Scientist: The target is transcription elongation factor GreA from the Terrabacteria group, possibly one domain of it: MKEKQQHLTLEGIKKFQDELEFLTQVKMEEIKEKLQEARAQGDLSENAEYDAAREEQAIVYERIQELQFILKNAVVIESDETSDIINIGSTVTYKNDESTEKETFKIVGSAEANPFDNKISNESPIAQALLGKRQGESVNVSTPKGIITVSIIEVQ

The starting antibody Fv, numbered sequentially along each chain, is: VH: QVQLQESGPGLVKPSETLSLTCTVSGGSMSHSFYRFGWIRQPPGKGLEWIGSINYSGSSNYNPSLKSRVTISVDTSKNQFSLKMNSMTAADTAVYYCARAVSWYSSLFPFFWSRNRQYWGQGTLVTVSS VL: QSALTQPPSVSGAPGQRVAISCTGSSANIGAGYAVHWYQQLPRTAPKLLIYGNKNRRSGVPDRFSGSQSGTSASLVITGLQPEDEADYFCQSLDNSLKAVVFGTGTKVTVL

The two are predicted to dock like this:
Amino acid sequence: MKEKQQHLTLEGIKKFQDELEFLTQVKMEEIKEKLQEARAQGDLSENAEYDAAREEQAIVYERIQELQFILKNAVVIESDETSDIINIGSTVTYKNDESTEKETFKIVGSAEANPFDNKISNESPIAQALLGKRQGESVNVSTPKGIITVSIIEVQ
Amino acid sequence: QVQLQESGPGLVKPSETLSLTCTVSGGSMSHSFYRFGWIRQPPGKGLEWIGSINYSGSSNYNPSLKSRVTISVDTSKNQFSLKMNSMTAADTAVYYCARAVSWYSSLFPFFWSRNRQYWGQGTLVTVSS
Amino acid sequence: QSALTQPPSVSGAPGQRVAISCTGSSANIGAGYAVHWYQQLPRTAPKLLIYGNKNRRSGVPDRFSGSQSGTSASLVITGLQPEDEADYFCQSLDNSLKAVVFGTGTKVTVL
């Protein structure tokens, strides 16, 4: 059965592998110790320490499952940091012709996209229009309200 | 059972500062994967995100409110708080606090958690002279 | 001018199907940020219903389903029940605003 591919740079894969190793080798062992210590307090009708540790265990386990899915389905995208051609991992500054403001974001795989880190998914419409383009180009992007033109100011 | 409870004044005069506190019980605040947020809802209207913070003080704010909002956290008291300056009648709303799990991955952004998102009951804040 | 727009209301008889649209833009749903859905019963806090576009929260009946395509998302309720009468909100992230954004809300009425 084919799962959705997770496009990652080598840097992104290493970051997720390191996180997975930390969660499985360190964090889950800490939680196991917390559970054992909470049980040693006896059978209280409301054991807040035990409940908190159980919730932490569930949260960490869910993250471990997510990382395992991402890494199992990872497809490596080579990054060429000297290229002015937009690819996954590129940081792009562009200007919408309808606005005087510039916007900057990094194009990443869906697993890494986060607006608070200025990261958008490579599967997004704006990213799809920009991939393969270079600094100085203007690109038309289809939107529900019509076609807009964006000018690529800088690629890093 | 994790529970969140808002506390603070229900009435604020125009131009004054709103101060609300959210107390978290039945759970810990001291993990990097928790985000603590404030959301408001004017009567009969939709939800507006105010901002969020983690236990170490790293915060994000709604840019339309950022100039007059401060969110802070005190893990020793299991509390986080909201201060909003220069209150007007437009700020009359039910104010909710919430805790969610947020990881690096964007597949499940802020407020995602299969069963780990908790909201307070909300507190009505009226801005009136 | 809301970042996510929903119809103000939809209605259906018990057992029928209703659908609630959530229309976004290239800055939010179209940037690849997931859509979440909340149910809000009268005078209560919102409760997470669907997360990550299509995943039901534990305890949510399978008559609730979510989907996402392009810059829009949809919540579908099949086999409508009287207890489904509530307000429903979509929620995502917005890269232009650097913010969490909620939809305008939809009141579901069971006839």
């Amino acid at each position: 059965m084919k799962e959705k591919q997770q496009h990652l740079t080598l840097e992104g894969i290493k970051k997720f592998q390191d996180e997975l190793e930390f969660l499985t080798q360190v964090k889950m062992e800490e939680i196991k110790e917390k559970l054992q210590e909470a049980r040693a307090q006896g059978d209280l009708s409301e054991n807040a320490e035990y409940d908190a540790a159980r919730e932490e265990q569930a949260i960490v386990y869910e993250r471990i499952q997510e990382l395992q899915f991402i890494l199992k389905n990872a497809v490596v995208i080579e990054s060429d940091e000297t290229s002015d051609i937009i690819n996954i991992g590129s940081t792009v500054t562009y200007k919408n012709d309808e606005s005087t403001e510039k916007e900057t974001f990094k194009i990443v795989g869906s697993a890494e996209a986060n607006p608070f880190d200025n990261k958008i998914s490579n599967e997004s419409p704006i990213a799809q229009a920009l991939l393969g383009k270079r600094q100085g180009e203007s690109v038309n992007v289809s939107t529900p309200k019509g076609i807009i033109t964006v000018s690529i100011i800088e690629v890093q | 059972q994790v529970q969140l409870q808002e506390s603070g004044p229900g009435l604020v005069k125009p131009s004054e500062t709103l101060s609300l506190t959210c107390t978290v019980s039945g759970g810990s605040m001291s993990h990097s994967f928790y985000r603590f947020g404030w959301i408001r809802q004017p009567p009969g209207k939709g939800l507006e995100w105010i901002g969020s913070i983690n236990y170490s003080g790293s915060s994000n704010y709604n840019p339309s409110l950022k100039s007059r909002v401060t969110i802070s956290v005190d893990t020793s008291k299991n509390q986080f708080s909201l201060k909003m300056n220069s209150m007007t009648a437009a700020d009359t709303a039910v104010y909710y606090c919430a805790r969610a799990v947020s990881w690096y991955s964007s597949l499940f952004p802020f407020f995602w958690s299969r069963n780990r998102q908790y909201w307070g009951q909300g507190t009505l804040v009226t801005v009136s002279s | 001018q809301s970042a996510l727009t929903q119809p103000p209301s939809v209605s259906g008889a018990p057992g029928q199907r209703v659908a609630i649209s959530c229309t976004g833009s290239s800055a939010n749903i179209g940037a690849g940020y997931a859509v979440h859905w909340y149910q809000q019963l009268p005078r209560t806090a919102p409760k997470l219903l669907i997360y990550g576009n299509k995943n039901r929260r534990s305890g949510v009946p399978d008559r609730f389903s979510g989907s996402q395509s392009g810059t829009s998302a949809s919540l579908v309720i099949t086999g409508l029940q009287p207890e489904d009468e509530a307000d429903y909100f979509c929620q995502s992230l917005d890269n232009s605003l650097k913010a969490v954004v909620f939809g305008t809300g939809t009141k579901v009425t069971v006839l």

All structures and mutation effects here are computed predictions, not measurements.

What does H:F33Y + L:S26Y do, with H: and L: marking the antibody chains and target residues unprefixed?

Colleague: H:F33 rests on I59, and L:S26 grazes I126. Predicted affinity increases, making this the reference. H:Y33 hydrogen-bonds to E19 and contacts L23 and R63. L:Y26 covers P125, I126, V141, T143 and I148 and hydrogen-bonds to the S142 backbone, while L:G30 gains a backbone bond with I126. Covering that largely hydrophobic patch probably helps, though neither mutation is isolated.

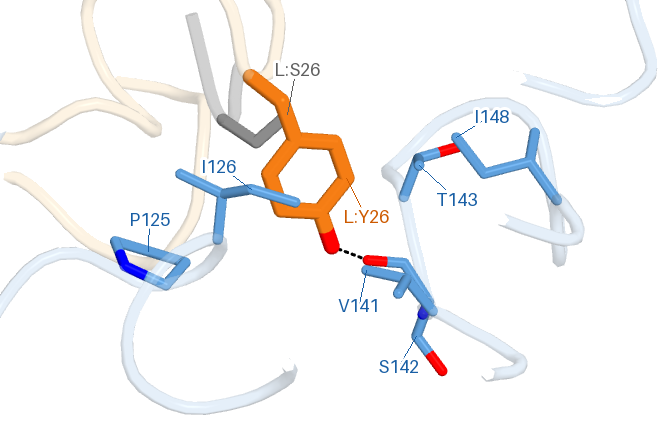
L:S26Y beside P125, I126 and V141, with the old side chain gray, the new orange and the target blue. Here and below, any dashes link polar atoms that lie close in one sampled model; the description keeps to bonds found in a majority of the models.

Scientist: What about H:S28K + L:G30R?

Colleague: H:S28 skims A52 and E55, and L:G30 has that I126 bond. Predicted affinity falls sharply. No reliable pose emerges, but arginine may not fit where glycine brings the loop against the target.

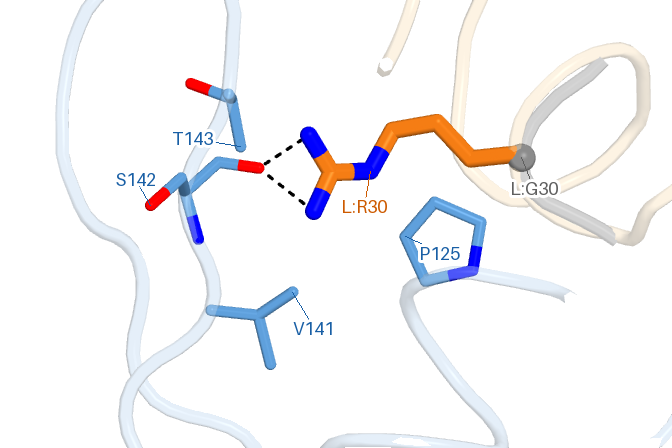
L:G30R near P125, V141 and T143.

Scientist: And H:Y33S + H:R116Y + L:Y26R?

Colleague: The tyrosines hold the contacts just described, while H:R116 touches I59 and forms a salt bridge with E62. This step is strongly disfavored by the calculation. The pose is uncertain, though losing both rings and a charge pair is a plausible cause.

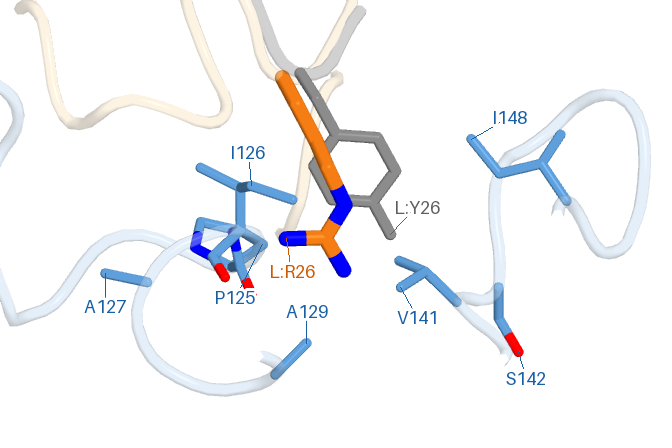
L:Y26R overlaid on the reference pose, near P125, I126 and V141.

Scientist: How does H:H31S + H:N115H + L:N95L fare?

Colleague: H:H31 lies against E56 and V60, H:N115 has no stable contact, and L:N95 touches P115. Predicted affinity rises, and this becomes the reference. L:L95 reaches F105 and N118 as well as P115, H:S31 grazes I59, and H:H115 stays free. Leucine's nonpolar packing may explain the gain, but the three changed together.

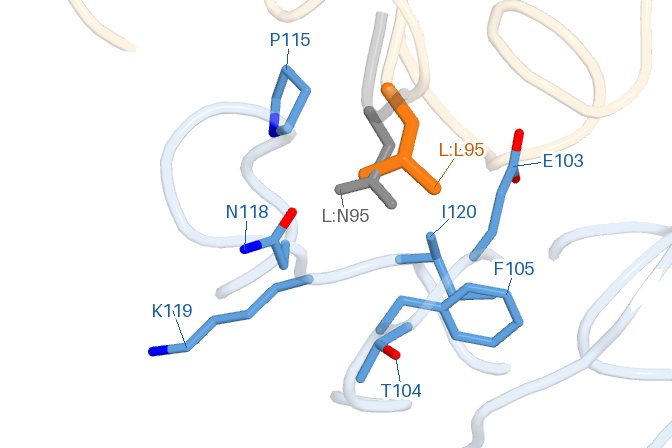
L:N95L among F105, P115 and N118.

Scientist: What happens with H:Y33I + L:Y26H?

Colleague: H:Y33 meets E19, L23 and R63, and L:Y26 covers the P125 patch. Predicted affinity is about unchanged, so the reference stays. The pose shifts: H:I33 sits on E56, I59 and V60, and H:S31 hydrogen-bonds to K27 and E56. These gains may offset L:H26 merely brushing Y94 and I126, and the loss of contacts including the L:G30 bond.

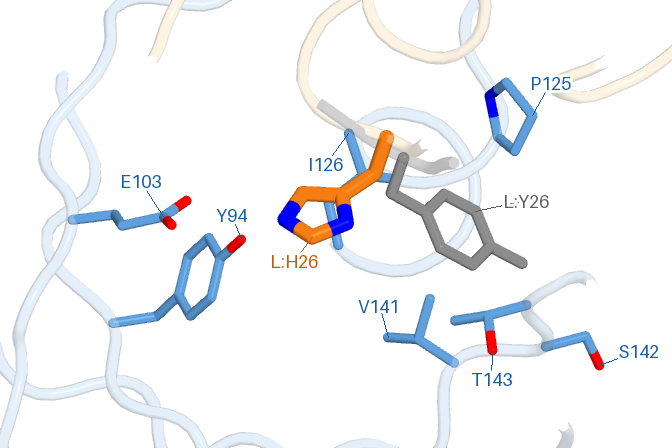
L:Y26H near Y94, P125 and I126.

Scientist: And H:F108N + H:F111K + L:Y26S?

Colleague: H:F108 contacts E66 and F69, H:F111 contacts Q65 and E66, and L:Y26 occupies its patch. The combination is expected to reduce affinity. H:N108 hydrogen-bonds to E66, but H:K111 disengages, L:S26 scarcely reaches I126, and the L:G30 bond disappears. New contacts from neighboring heavy-chain residues apparently cannot replace the aromatic packing.

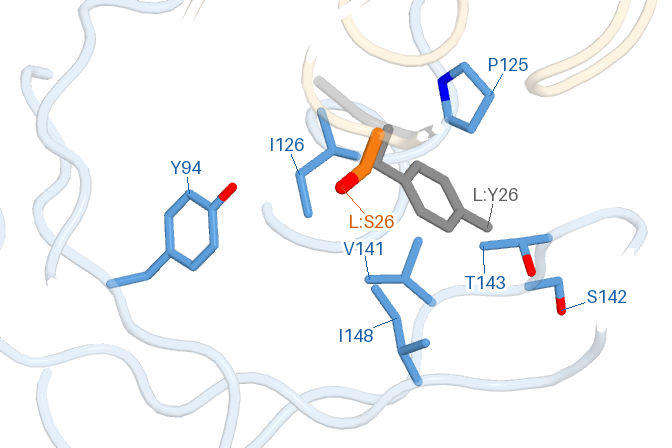
L:Y26S beside P125, I126 and V141.

Scientist: What of H:L107I + H:F111Y + L:L93F?

Colleague: H:L107 skims K4 and Q6, H:F111 meets Q65 and E66, and L:L93 rests on P115. Predicted affinity decreases greatly. H:I107 contacts S110 and A111 and L:F93 adds F116, but H:Y111 only grazes E62. L:A31 loses I120 and its S121 backbone bond, and H:Y33 loses its E19 packing, suggesting that the new shapes disturb how other loops sit.

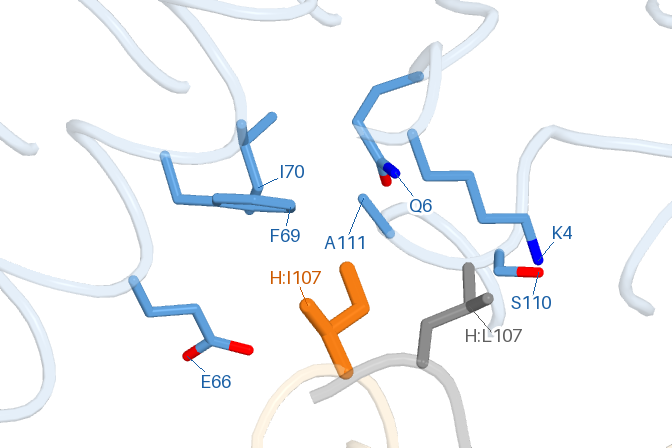
H:L107I with K4, Q6, S110 and A111.

Scientist: How about H:S30R + L:Y26F?

Colleague: H:S30 brushes K27, and L:Y26 has its patch and the S142 bond. The pair is predicted to be harmless but is not carried forward. H:R30 skims E56, while L:F26 keeps the patch without that bond, so the ring probably matters more than the hydroxyl.

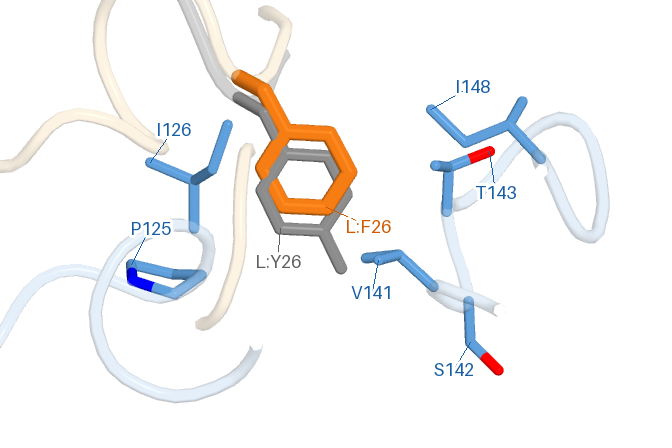
L:Y26F beside P125, I126 and S142.

Scientist: What does H:R116H + L:D94L do?

Colleague: H:R116 engages I59 and E62, while L:D94 hardly reaches P115. Predicted affinity falls steeply, with no dependable pose. The shorter, mostly neutral histidine may serve poorly there, or leucine may unsettle the light-chain loop.

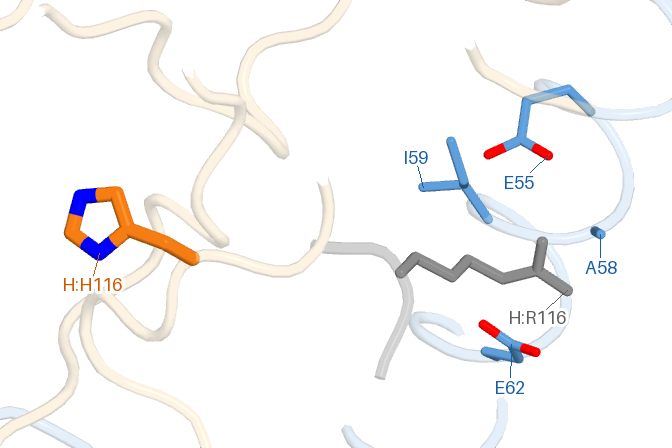
H:R116H overlaid on the reference pose, near I59 and E62.

Scientist: And H:F110H + H:R116K?

Colleague: H:F110 has no lasting contact, and H:R116 again holds I59 and E62. Predicted affinity holds roughly level, and the reference stands. H:H110 remains free, and H:K116 keeps I59 without the salt bridge, which therefore seems dispensable. The L:A31 bond to S121 and the L:Y33 contact with A113 also go.

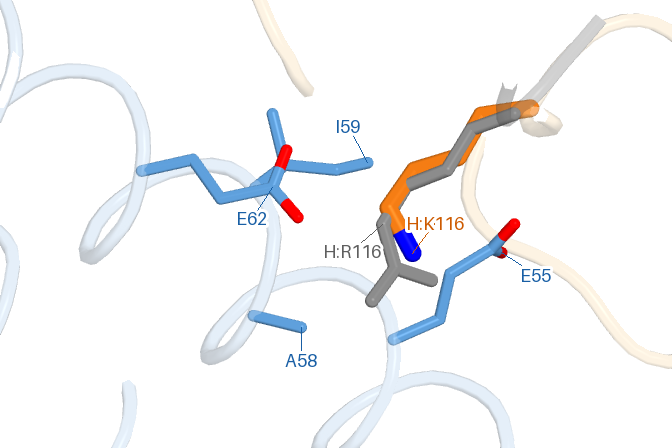
H:R116K beside I59 and E62.

Scientist: What follows from H:S30E + H:Y33K?

Colleague: H:S30 grazes K27, and H:Y33 sits among E19, L23 and R63. This is predicted to be harmful. H:E30 finds no stable partner, and H:K33 lies near the positive R63, so repulsion may compound the lost packing.

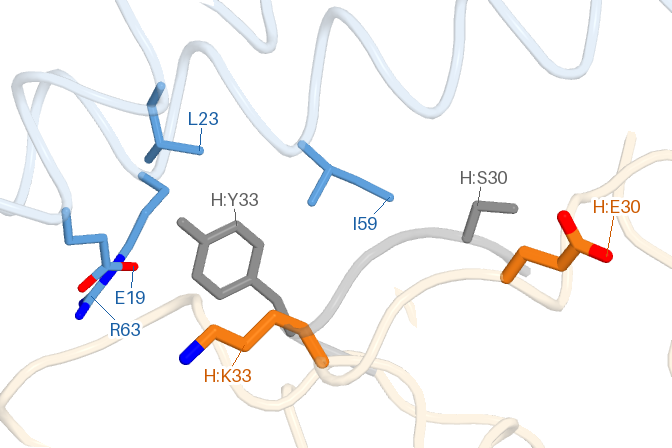
H:S30E + H:Y33K with E19, L23 and R63.

Scientist: And H:Y33K + H:F108D + L:Y26S?

Colleague: Those rings lie on L23, F69 and P125 respectively, among other residues. The calculation strongly disfavors this step. H:K33 and H:D108 make no stable contact, L:S26 skims I126 and I148, and the L:G30 bond is lost. These polar replacements probably leave too little surface buried.

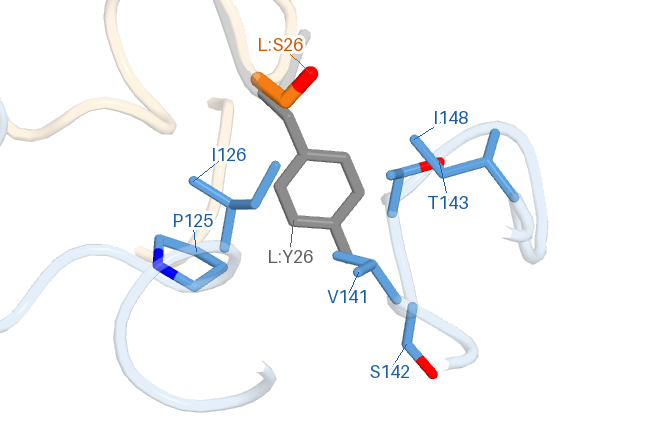
L:Y26S near I126, V141 and I148.

Scientist: What about L:Y26I + L:A31N?

Colleague: L:Y26 covers its patch, while L:A31 touches I120 and pairs backbones with S121. Predicted affinity decreases. L:I26 only brushes V141, S142 and T143, and L:N31 grazes S124. The L:G30 bond goes, as do the L:Y33 contacts with A113 and N114. Isoleucine may substitute poorly for a flat ring, or asparagine may displace the loop.

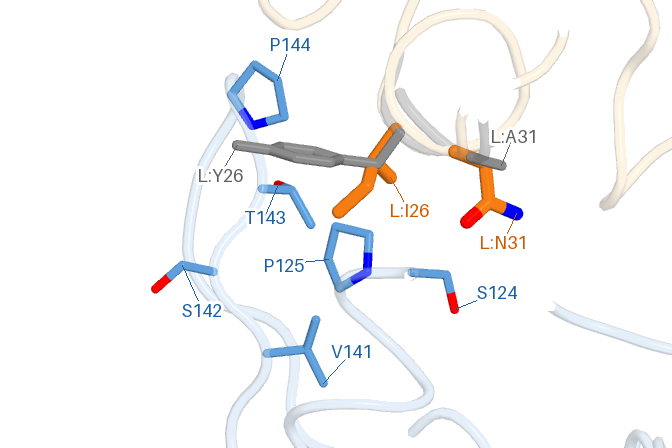
L:Y26I + L:A31N near S124 and V141, with the reference overlaid on the new pose.

Scientist: How does H:F110M + L:Y26S + L:K98I fare?

Colleague: H:F110 is free, L:Y26 holds its patch, and L:K98 lies on F116 and hydrogen-bonds to N118. These mutations are expected to reduce affinity greatly. No trustworthy pose results, but removing both light-chain anchors could be responsible.

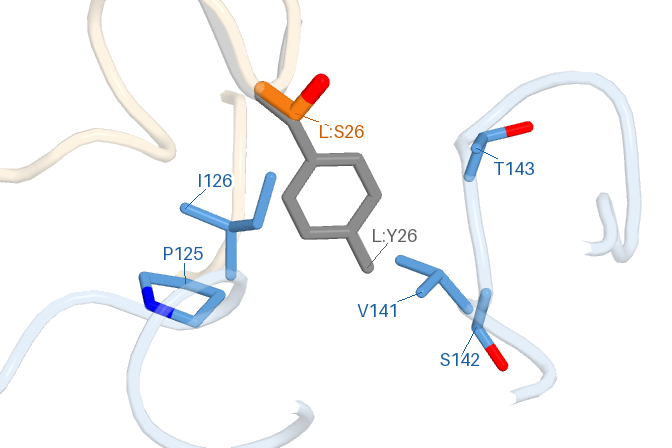
L:Y26S overlaid on the reference pose, near P125 and I126.

Scientist: And H:Y104K + L:K54S?

Colleague: Neither original residue has a stable target contact. The pair is predicted to be helpful and becomes the reference. H:K104 makes a backbone hydrogen bond to N114, while L:S54 stays free. H:S31 gains bonds to K27 and E56, and H:Y33 leaves E19 and R63 and meets K27. The benefit may come from this rearrangement, though the contacts do not reveal which mutation drives it.

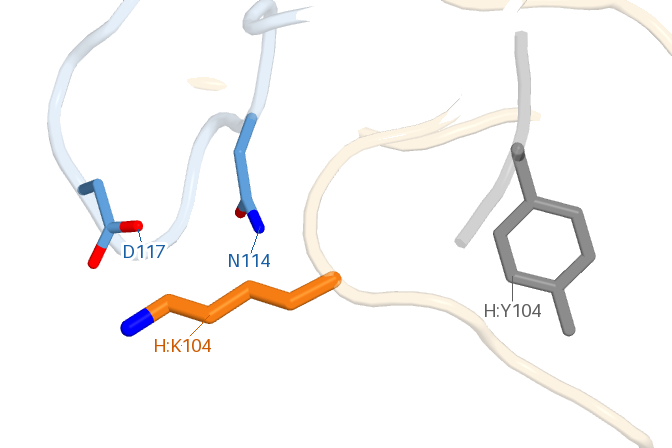
H:Y104K near N114 and D117, with the previous reference overlaid on the new pose.

Scientist: Which design is best overall?

Colleague: The one carrying H:H31S + H:F33Y + H:Y104K + H:N115H + L:S26Y + L:K54S + L:N95L. Its predicted affinity is far above the starting design's, with moderate confidence in the modelled interface. Its sequence is: VH: QVQLQESGPGLVKPSETLSLTCTVSGGSMSSSYYRFGWIRQPPGKGLEWIGSINYSGSSNYNPSLKSRVTISVDTSKNQFSLKMNSMTAADTAVYYCARAVSWKSSLFPFFWSRHRQYWGQGTLVTVSS VL: QSALTQPPSVSGAPGQRVAISCTGSYANIGAGYAVHWYQQLPRTAPKLLIYGNSNRRSGVPDRFSGSQSGTSASLVITGLQPEDEADYFCQSLDLSLKAVVFGTGTKVTVL

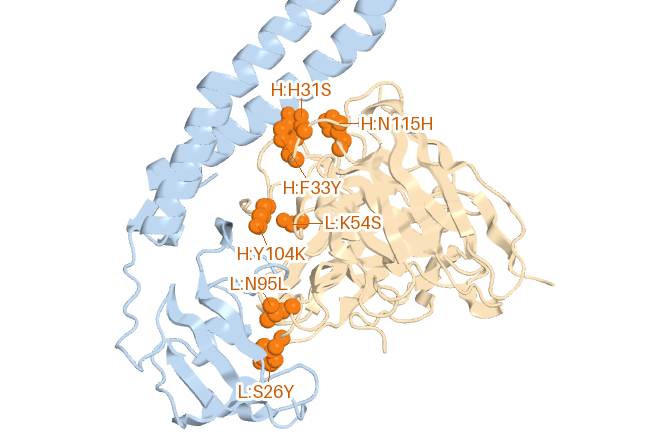
The final complex, with the target pale blue, the antibody pale orange and mutated side chains as orange spheres.

Scientist: What does this target want from a binder?

Colleague: In the light chain, the predictions favor tyrosine or phenylalanine at L:26 over P125, I126 and V141, and small residues at L:30 and L:31 for backbone pairing. Around P115 and F116, they favor leucine at L:93 and L:95 and lysine at L:98.

In the heavy chain, the favored design has serine at H:31 for hydrogen bonds, a bulky uncharged residue at H:33, and a long positive side chain at H:116 against I59. The untested H:W103 and L:Y33 add aromatic packing.

The predictions disfavor lysine at H:33, bulkier residues at L:30 or L:31, and trading contacting rings for small polar side chains. Every step combines mutations, so each preference remains an inference.